# Fitting a helical minibinder to a DinB family protein

How does a pair of helices grip a surface where charged side chains lie among small nonpolar patches and exposed backbone? This site on a bacterial DinB family protein presents all three, so a binder must pair charges, cover hydrocarbon and replace the hydrogen bonds of any water it displaces.

Target sequence: MEVRNIDSFLSYFESIRKRTMRVLQATPADKLEWRHSEGVFSMGDLARHIAAVERYTFAENVFGRPSRYQGCGTDQADGLENVVAFLEKMHAETVQLLKPLTPEDLERKGITPQGKPAPAGALLRAMIEHEVHHRGEMYVYLALLGVERPPLYGVTEQELRRSSVA

Starting minibinder, 82 residues: SKDEKRALKKYLKQMEQVEEVLLSNISDAIKKYKKSGDKDKLVKRIGATFAQFADAALWLFELYIKNLLKAIKKALDDDDDD

Modelled complex:
């Protein structure tokens, strides 16, 4: 998918963010920093990582600036309420920065996290892919914690099978 | 100090990346002009590209100053503790 119109992209981005928020909000507050093993991200790390990389990496890279990402630990936001607020704040700032982008701007080269030129529209697509990837990890975490997982697309697997035709 | 040198080296490295983006965007604008002959779009693209470069350079300078001041403060605090 090519990103050619910022308004349609932002509408899509909002739908992606709503689903991510639903997964985060399903997390029991006392399990936010639980890790299945040493050296991996916690649920809180994953949520903070999505927010910080969106704002401090992709929202800079789109404008030709290198990332200024400084991690995703509890020093960025501690506790479920603060992590939700952090995700909302970073998203709002990113949206404001992106709003004035024209179709010509989206063809212009930004910079990848690795320092290579890449079209701004491609960087925005990569930003979405990054969020969806880590949201999938968060969804698996809910299963590992024994938490009932919210449907991401309005139905569960069981509901979809029951409503499907042969 | 080592941290002061590190801040400057990081700034210079990041500026190289931003300069490469500038050169790439200029090259692309010229390529599009050769295909279309549209002088007005060439001027607009070059102007927008330099505006993008200026914004990025300002961000990197501010980041360098922030990191430099952190390094100086750390050096002064370490000297006071010793």
């Amino acid at each position: 998918m090519e990103v050619r119109n910022i308004d349609s992209f932002l509408s899509y981005f909002e739908s992606i963010r709503k689903r991510t928020m639903r997964v985060l909000q399903a997390t029991p507050a006392d399990k936010l920093e639980w890790r299945h093993s040493e050296g991996v991200f916690s649920m809180g790390d994953l949520a903070r990582h999505i927010a910080a990389v969106e704002r401090y990496t992709f929202a800079e890279n789109v404008f030709g600036r290198p990332s200024r990402y400084q991690g995703c630990g509890t020093d960025q936001a501690d506790g479920l309420e603060n992590v939700v607020a952090f995700l909302e704040k970073m998203h709002a700032e990113t949206v404001q920065l992106l709003k004035p982008l024209t179709p010509e701007d989206l063809e212009r080269k930004g910079i990848t996290p690795q320092g290579k030129p890449a079209p701004a529209g491609a960087l925005l697509r990569a930003m979405i892919e990054h969020e969806v990837h880590h949201r999938g990890e968060m969804y698996v975490y809910l299963a590992l914690l024994g938490v009932e997982r919210p449907p991401l697309y309005g139905v569960t697997e069981q509901e979809l099978r029951r409503s499907s035709v042969a | 100090s080592k941290d002061e040198k590190r801040a400057l080296k990081k700034y210079l490295k990041q500026m190289e990346q931003v300069e490469e983006v500038l050169l790439s965007n200029i090259s692309d604008a010229i390529k599009k002009y050769k295909k279309s002959g549209d002088k007005d779009k060439l001027v607009k693209r070059i102007g927008a590209t330099f505006a993008q470069f200026a914004d990025a350079a300002l961000w990197l300078f501010e980041l360098y100053i922030k990191n430099l001041l952190k390094a100086i403060k750390k050096a002064l605090d370490d000297d006071d503790d010793d």

At the start, binder helix 1 runs from target Pro66 past Ile111 and Pro117 to Lys109 and Glu107. Helix 2 meets target Glu104, Phe63 and the loop bearing Arg65 and Arg68. All structures and effects on binding here are computed, not measured. Each variant is compared with the baseline, the best design so far, and its edits are carried forward only if it is predicted to do better.

## 1. Glu20 and Gln52

How would you rate Glu20 to Ala with Gln52 to Asn: helps, hurts, or neutral?

Prediction: Hurts. In the baseline, binder Gln52 on helix 2 rests against target Phe63 and hydrogen-bonds to the backbone of Phe63 and Lys109, while Glu20 on helix 1 only grazes target Pro117. The variant has no reliable bound position. The shorter Asn may fail to reach the backbone, but neither edit is tested alone.

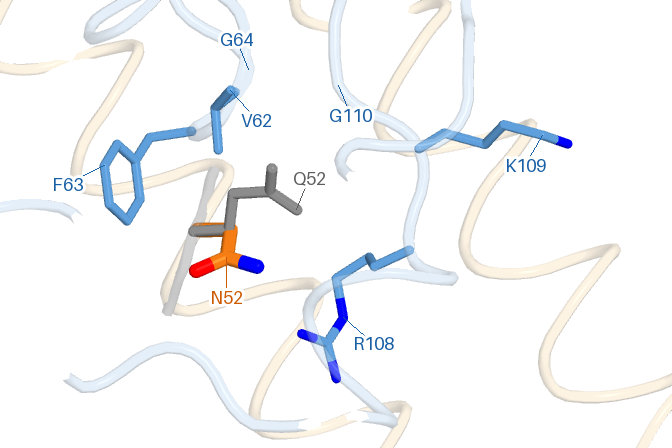
Gln52 to Asn is overlaid on the baseline pose, with the old side chain gray, the new one orange, and target residues including Phe63 and Lys109 blue. These views use one predicted model apiece and draw its polar contacts as dashes; some don't hold up in repeat predictions, and the text doesn't count them.

## 2. Gln17 and Ala56

How would you characterise the effect on binding of Gln17 to Glu with Ala56 to Gly?

Prediction: Unfavourable; binding suffers. Binder Gln17 on helix 1 lies against target Ile111 and Gly115, and Ala56 on helix 2 touches target Arg65. After the edits, placement is uncertain. A charge beside a nonpolar patch could be responsible, as could a helix loosened by glycine.

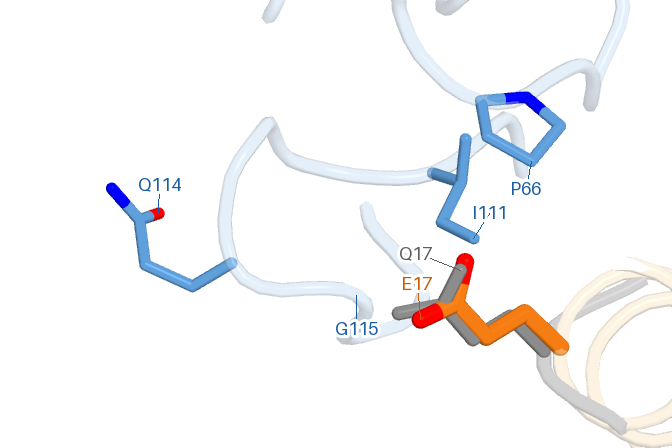
Gln17 to Glu is overlaid on the baseline pose near target Ile111 and Gly115.

## 3. Ala56

Does the Ala56 to Tyr variant still hold onto the target as well as before?

Prediction: No, it holds on less well. A bulky ring replaces the binder methyl group that touches target Arg65, and no convincing complex forms. There may be too little room between helix 2 and the target loop.

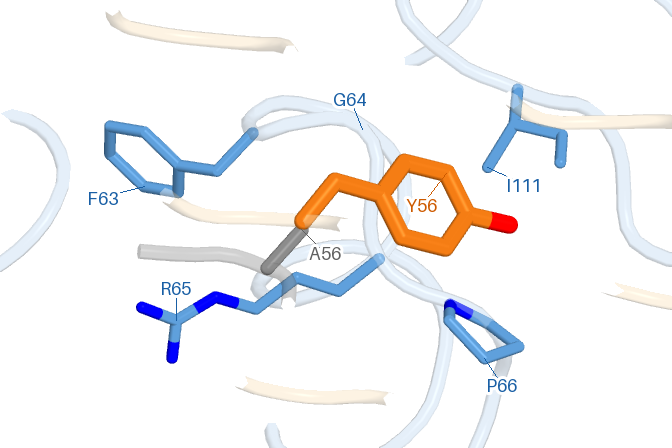
Ala56 to Tyr is shown with target Phe63, Gly64, Arg65, Pro66 and Ile111.

## 4. Ser24

In terms of binding, is Ser24 to Asn an improvement or a regression from the baseline?

Prediction: A regression. Binder Ser24 on helix 1 sits against target Pro117, whereas the variant cannot be placed reliably. Both side chains are polar, so the extra size of Asn is a plausible cause.

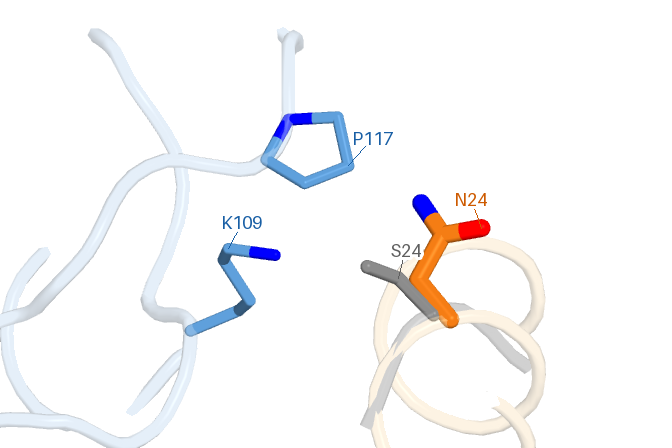
Ser24 to Asn is overlaid on the baseline pose beside target Lys109 and Pro117.

## 5. Met15 and Thr49

Could Met15 to Lys with Thr49 to Ala cost the binder some of its grip?

Prediction: Yes, the grip loosens. Binder Met15 on helix 1 has no lasting contact with the target, and Thr49 on helix 2 merely brushes target Arg108. The variant's bound arrangement is unresolved, and these sparse contacts do not explain the loss.

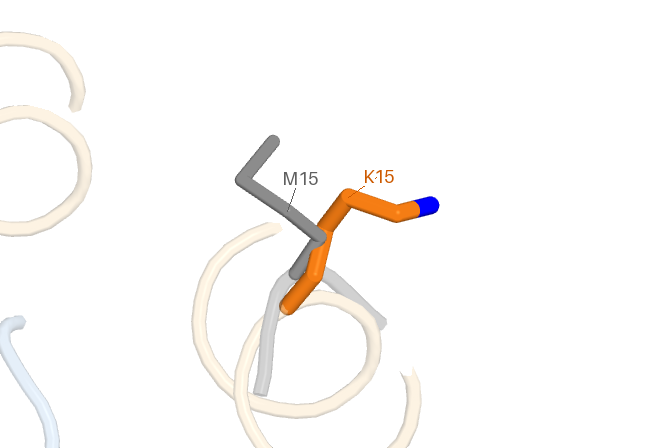
Met15 to Lys is overlaid on the baseline pose, with no target residue close enough to draw.

## 6. Glu20 and Asn25

Does Glu20 to Asp with Asn25 to Ile help, hurt, or make no difference?

Prediction: It hurts. On helix 1, binder Asn25 lies against target Arg108 and Lys109 and hydrogen-bonds to the Lys109 backbone, while Glu20 hardly reaches target Pro117. The variant finds no dependable fit. An Ile side chain cannot make that hydrogen bond, a likely cost, although Asp20 may also contribute.

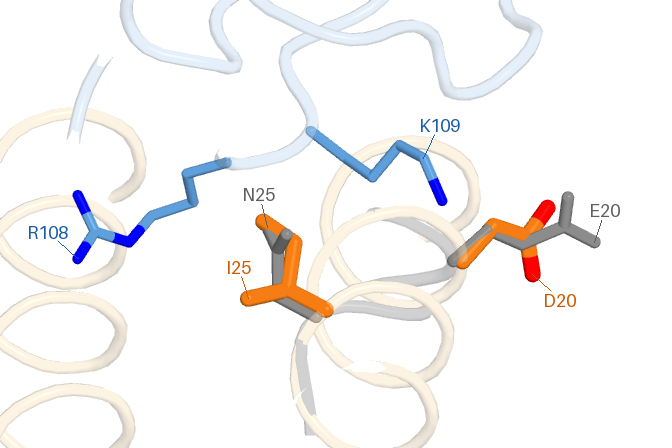
Asn25 to Ile and Glu20 to Asp are overlaid on the baseline pose with target Arg108 and Lys109.

## 7. Asp55

What effect does Asp55 to Asn have on binding?

Prediction: An unfavourable one; binding suffers. Binder Asp55 on helix 2 forms a salt bridge with target Arg65, and with Asn the docking becomes uncertain. Asn keeps nearly the same shape but is neutral, which suggests that the negative charge matters here.

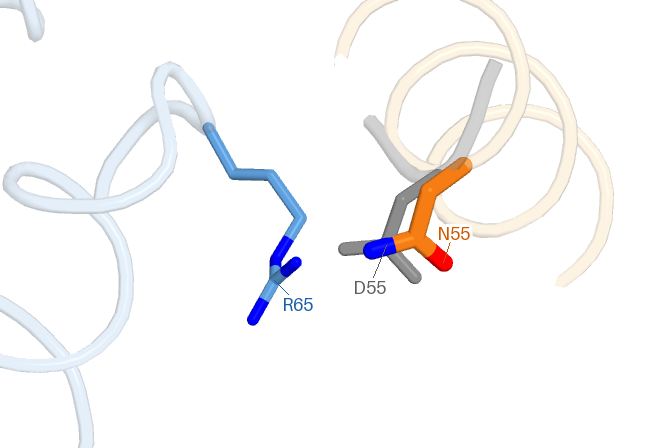
Asp55 to Asn is overlaid on the baseline pose beside target Arg65.

## 8. Ser24

Does the Ser24 to Phe variant hold the target as well as the baseline does?

Prediction: No, its hold is weaker. Aromatic rings often stack well on proline, yet replacing the binder serine that touches target Pro117 leaves no trustworthy complex. Polar Asn and nonpolar Phe both do worse here, pointing to limited space.

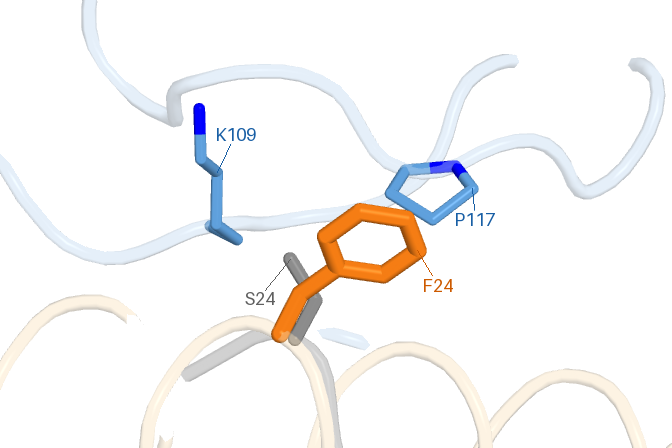
Ser24 to Phe is shown with target Lys109 and Pro117.

## 9. Ala48 and Ala56

For binding, is Ala48 to Glu with Ala56 to Lys an improvement or a regression?

Prediction: A regression. On helix 2, binder Ala48 skims target Arg108 and Ala56 meets target Arg65. The new contacts cannot be assigned reliably. Lys could crowd the loop or repel Arg65, but its effect cannot be separated from that of Glu48.

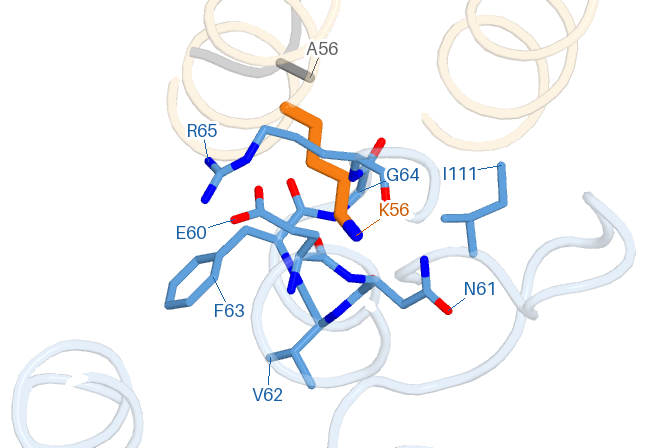
Ala56 to Lys is overlaid on the baseline pose near target Glu60, Phe63, Gly64 and Arg65.

## 10. Ala56

Could Ala56 to Gln weaken the binder's grip?

Prediction: Yes, the grip loosens. The binder alanine against target Arg65 gives way to a flexible, uncharged side chain, and again no clear binding mode emerges. Alanine may suit this position because it is smaller than Tyr, Lys or Gln and supports a helix better than Gly.

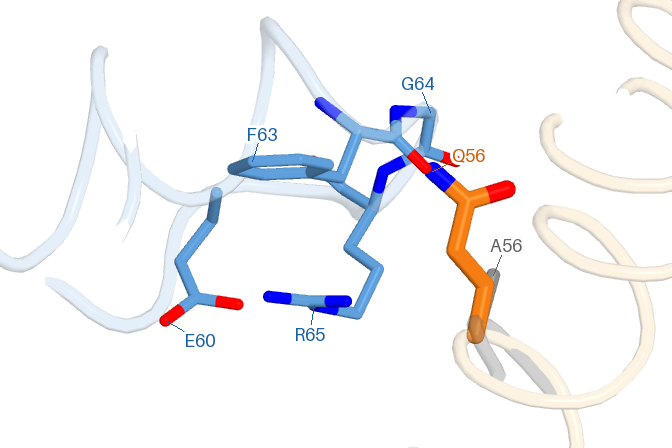
Ala56 to Gln is overlaid on the baseline pose with target Glu60, Phe63, Gly64 and Arg65.

## 11. Asn25 and Trp59

How would you rate Asn25 to Val with Trp59 to Asp: helps, hurts, or neutral?

Prediction: Hurts. Binder Asn25 hydrogen-bonds to the backbone of target Lys109, and Trp59 on helix 2 lies against target Arg65 and Arg68. The variant gives up both the amide and the ring, and its placement is doubtful. Either loss could account for the result.

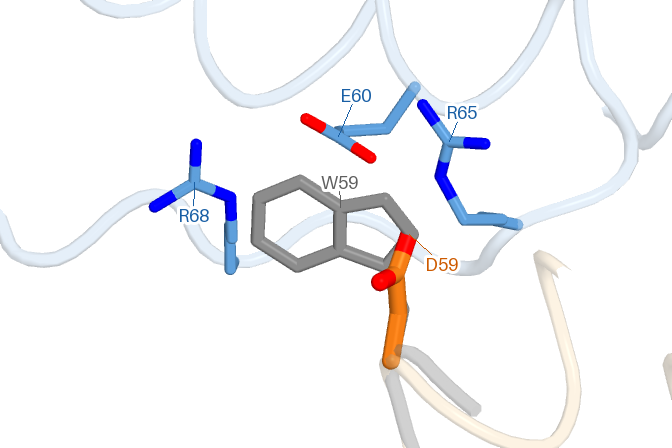
Trp59 to Asp is overlaid on the baseline pose near target Glu60, Arg65 and Arg68.

## 12. Trp59

How would you characterise the effect of Trp59 to Glu on binding?

Prediction: Unfavourable; binding suffers. An acid might seem a natural partner for target Arg65 and Arg68, but the variant has no well-defined bound position. These arginines may prefer the broad face of an aromatic ring, and nearby target Glu60 could repel either Glu or Asp. The starting design remains the baseline.

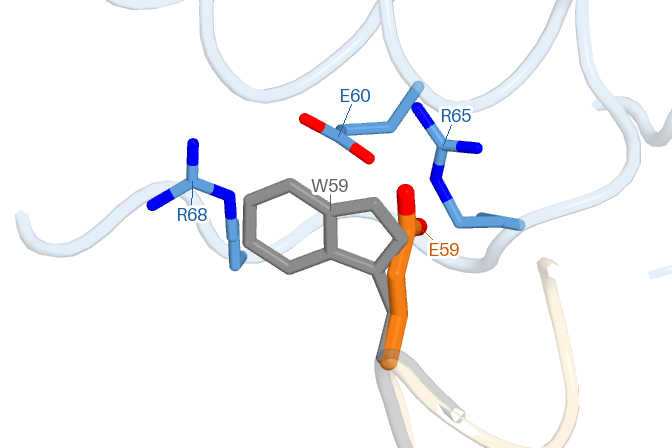
Trp59 to Glu is overlaid on the baseline pose near target Glu60, Arg65 and Arg68.

## 13. Lys10

Does the Lys10 to Gln variant still hold onto the target as well as before?

Prediction: Yes, and even better. Neither side chain at this helix 1 position touches the target consistently. Elsewhere, binder Val21 gains contact with target Pro117, and binder Gln52 with target Gly64. Gln52 also loses its hydrogen bond to the target Phe63 backbone, and binder Ala56 its packing against target Arg65. The binder may sit a little differently, but the contacts give no direct explanation. Gln10 joins the baseline.

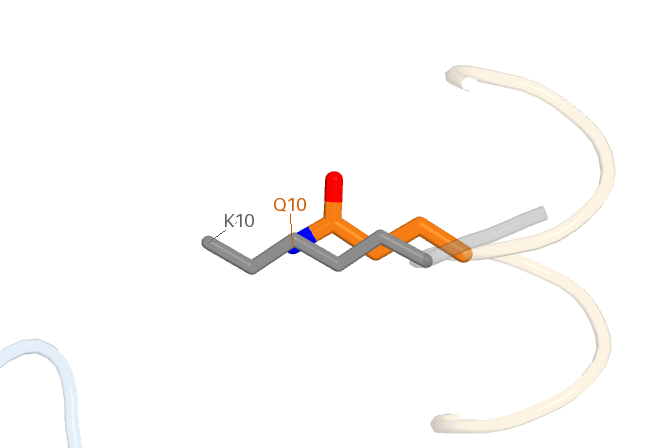
Lys10 to Gln is shown, with no target residue near enough to draw.

## 14. Glu16

In terms of binding, is Glu16 to Gly an improvement or a regression?

Prediction: A large regression. Binder Glu16 has no persistent target contact, yet the variant cannot be docked with confidence. Glycine makes a backbone more flexible, so it may destabilise helix 1 right beside the interface residues Gln17 and Val18. The baseline keeps Glu16.

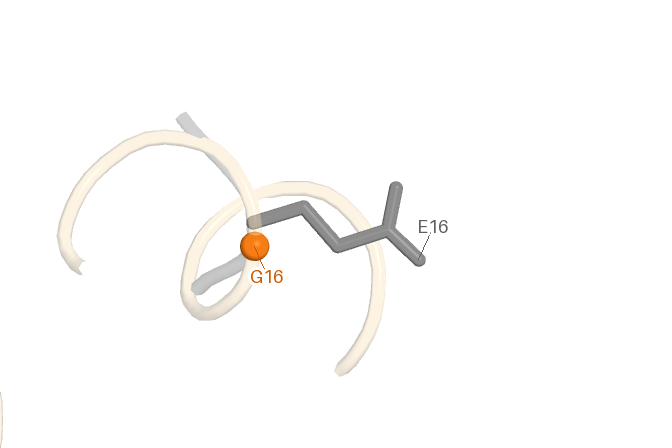
Glu16 to Gly is overlaid on the baseline pose, with no target residue close enough to draw.

## 15. Glu4 and Lys32

Could Glu4 to Met with Lys32 to Arg cost the binder some of its grip?

Prediction: No, the grip tightens. On helix 1, neither Glu4 nor Met4 engages the target steadily, and Arg32 keeps the salt bridge that Lys32 makes with target Glu107. Binder Val21 loses contact with target Lys109. Arginine's broader charged group may pair better with glutamate, but neither edit can be credited alone. Both join the baseline.

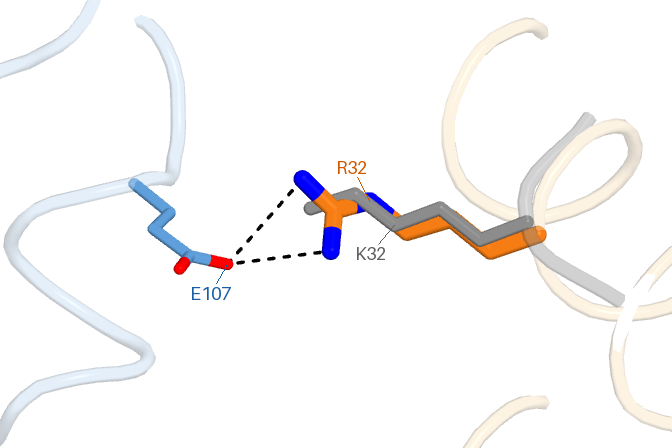
Lys32 to Arg is shown beside target Glu107.

## 16. Asp28

Does Asp28 to Phe help, hurt, or make no difference?

Prediction: It is roughly neutral. Binder Asp28 on helix 1 forms a salt bridge with target Lys109, while Phe instead leans against target Glu107. Binder Glu20 gains a salt bridge with target Lys116, and binder Ala48 settles against target Arg108. These gains may offset the loss. The baseline keeps Asp28.

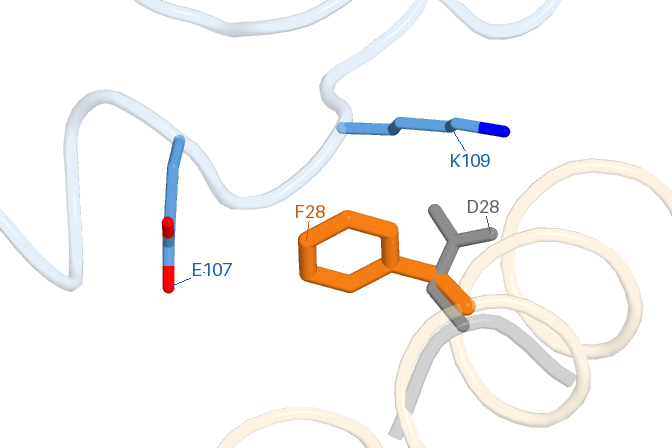
Asp28 to Phe is shown with target Glu107 and Lys109.

## 17. Val21

What effect does Val21 to Ile have on binding?

Prediction: An unfavourable one; binding suffers. At this helix 1 position, both side chains nestle against target Gly110, Ile111 and Pro117, so a change of partners is not the explanation. The extra carbon of Ile may overfill an already snug space. The baseline keeps Val21.

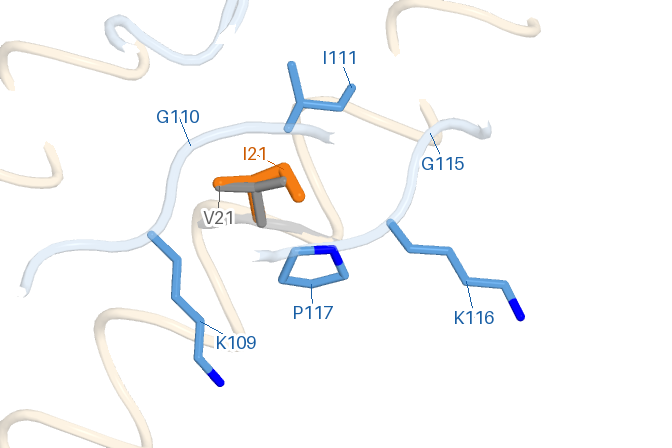
Val21 to Ile is shown among target residues including Gly110, Ile111 and Pro117.

## 18. Trp59

Does the Trp59 to Tyr variant hold the target as well as the baseline does?

Prediction: Yes, and even better. In the current baseline, binder Trp59 touches target Arg65, Pro66 and Arg68. Tyr keeps these partners, reaches target Glu60 and adds a hydrogen bond to the Pro66 backbone. It probably benefits from retaining an aromatic face, which Asp and Glu lack, while adding a hydroxyl group. Tyr59 is carried forward.

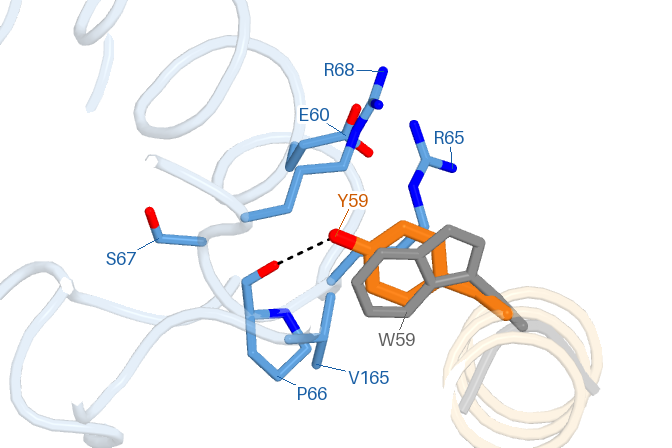
Trp59 to Tyr is shown with the old binder overlaid on the new pose, near target Glu60, Arg65, Pro66 and Arg68.

## What the target asks of a binder

The best design combines Glu4 to Met, Lys10 to Gln, Lys32 to Arg and Trp59 to Tyr. It is predicted to bind far better than the starting design, and its interface is modelled with confidence.

Final sequence: SKDMKRALKQYLKQMEQVEEVLLSNISDAIKRYKKSGDKDKLVKRIGATFAQFADAALYLFELYIKNLLKAIKKALDDDDDD

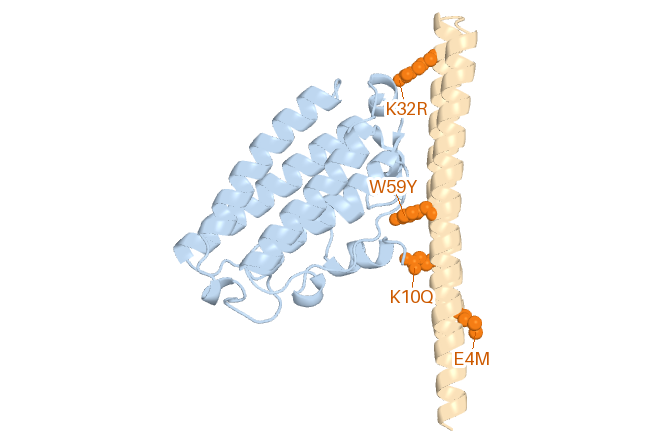
The final complex is shown with the target pale blue, the binder pale orange, and side chains that differ from the start as orange spheres.

On binder helix 1, the predictions favor compact side chains: Val21 against target Gly110, Ile111 and Pro117, and Ser24 against Pro117. The binder amides Asn25 and Gln52 hydrogen-bond to the target Lys109 backbone, though each is tested only alongside another edit. Binder Arg32 and Arg45 supply positive charge to the acidic patch of target Glu104 and Glu107, while position 28 accepts either Asp or Phe.

At the target loop from Arg65 to Arg68, the predictions favor an acid at binder position 55, alanine at 56 and an aromatic ring at 59, preferably Tyr. Binder Gln14, Val18 and Leu60 complete the packing around target Pro66.

The predictions argue against extra bulk at binder positions 21, 24 and 56, loss of the charge at 55, an acid at 59, and glycine at 16, within helix 1.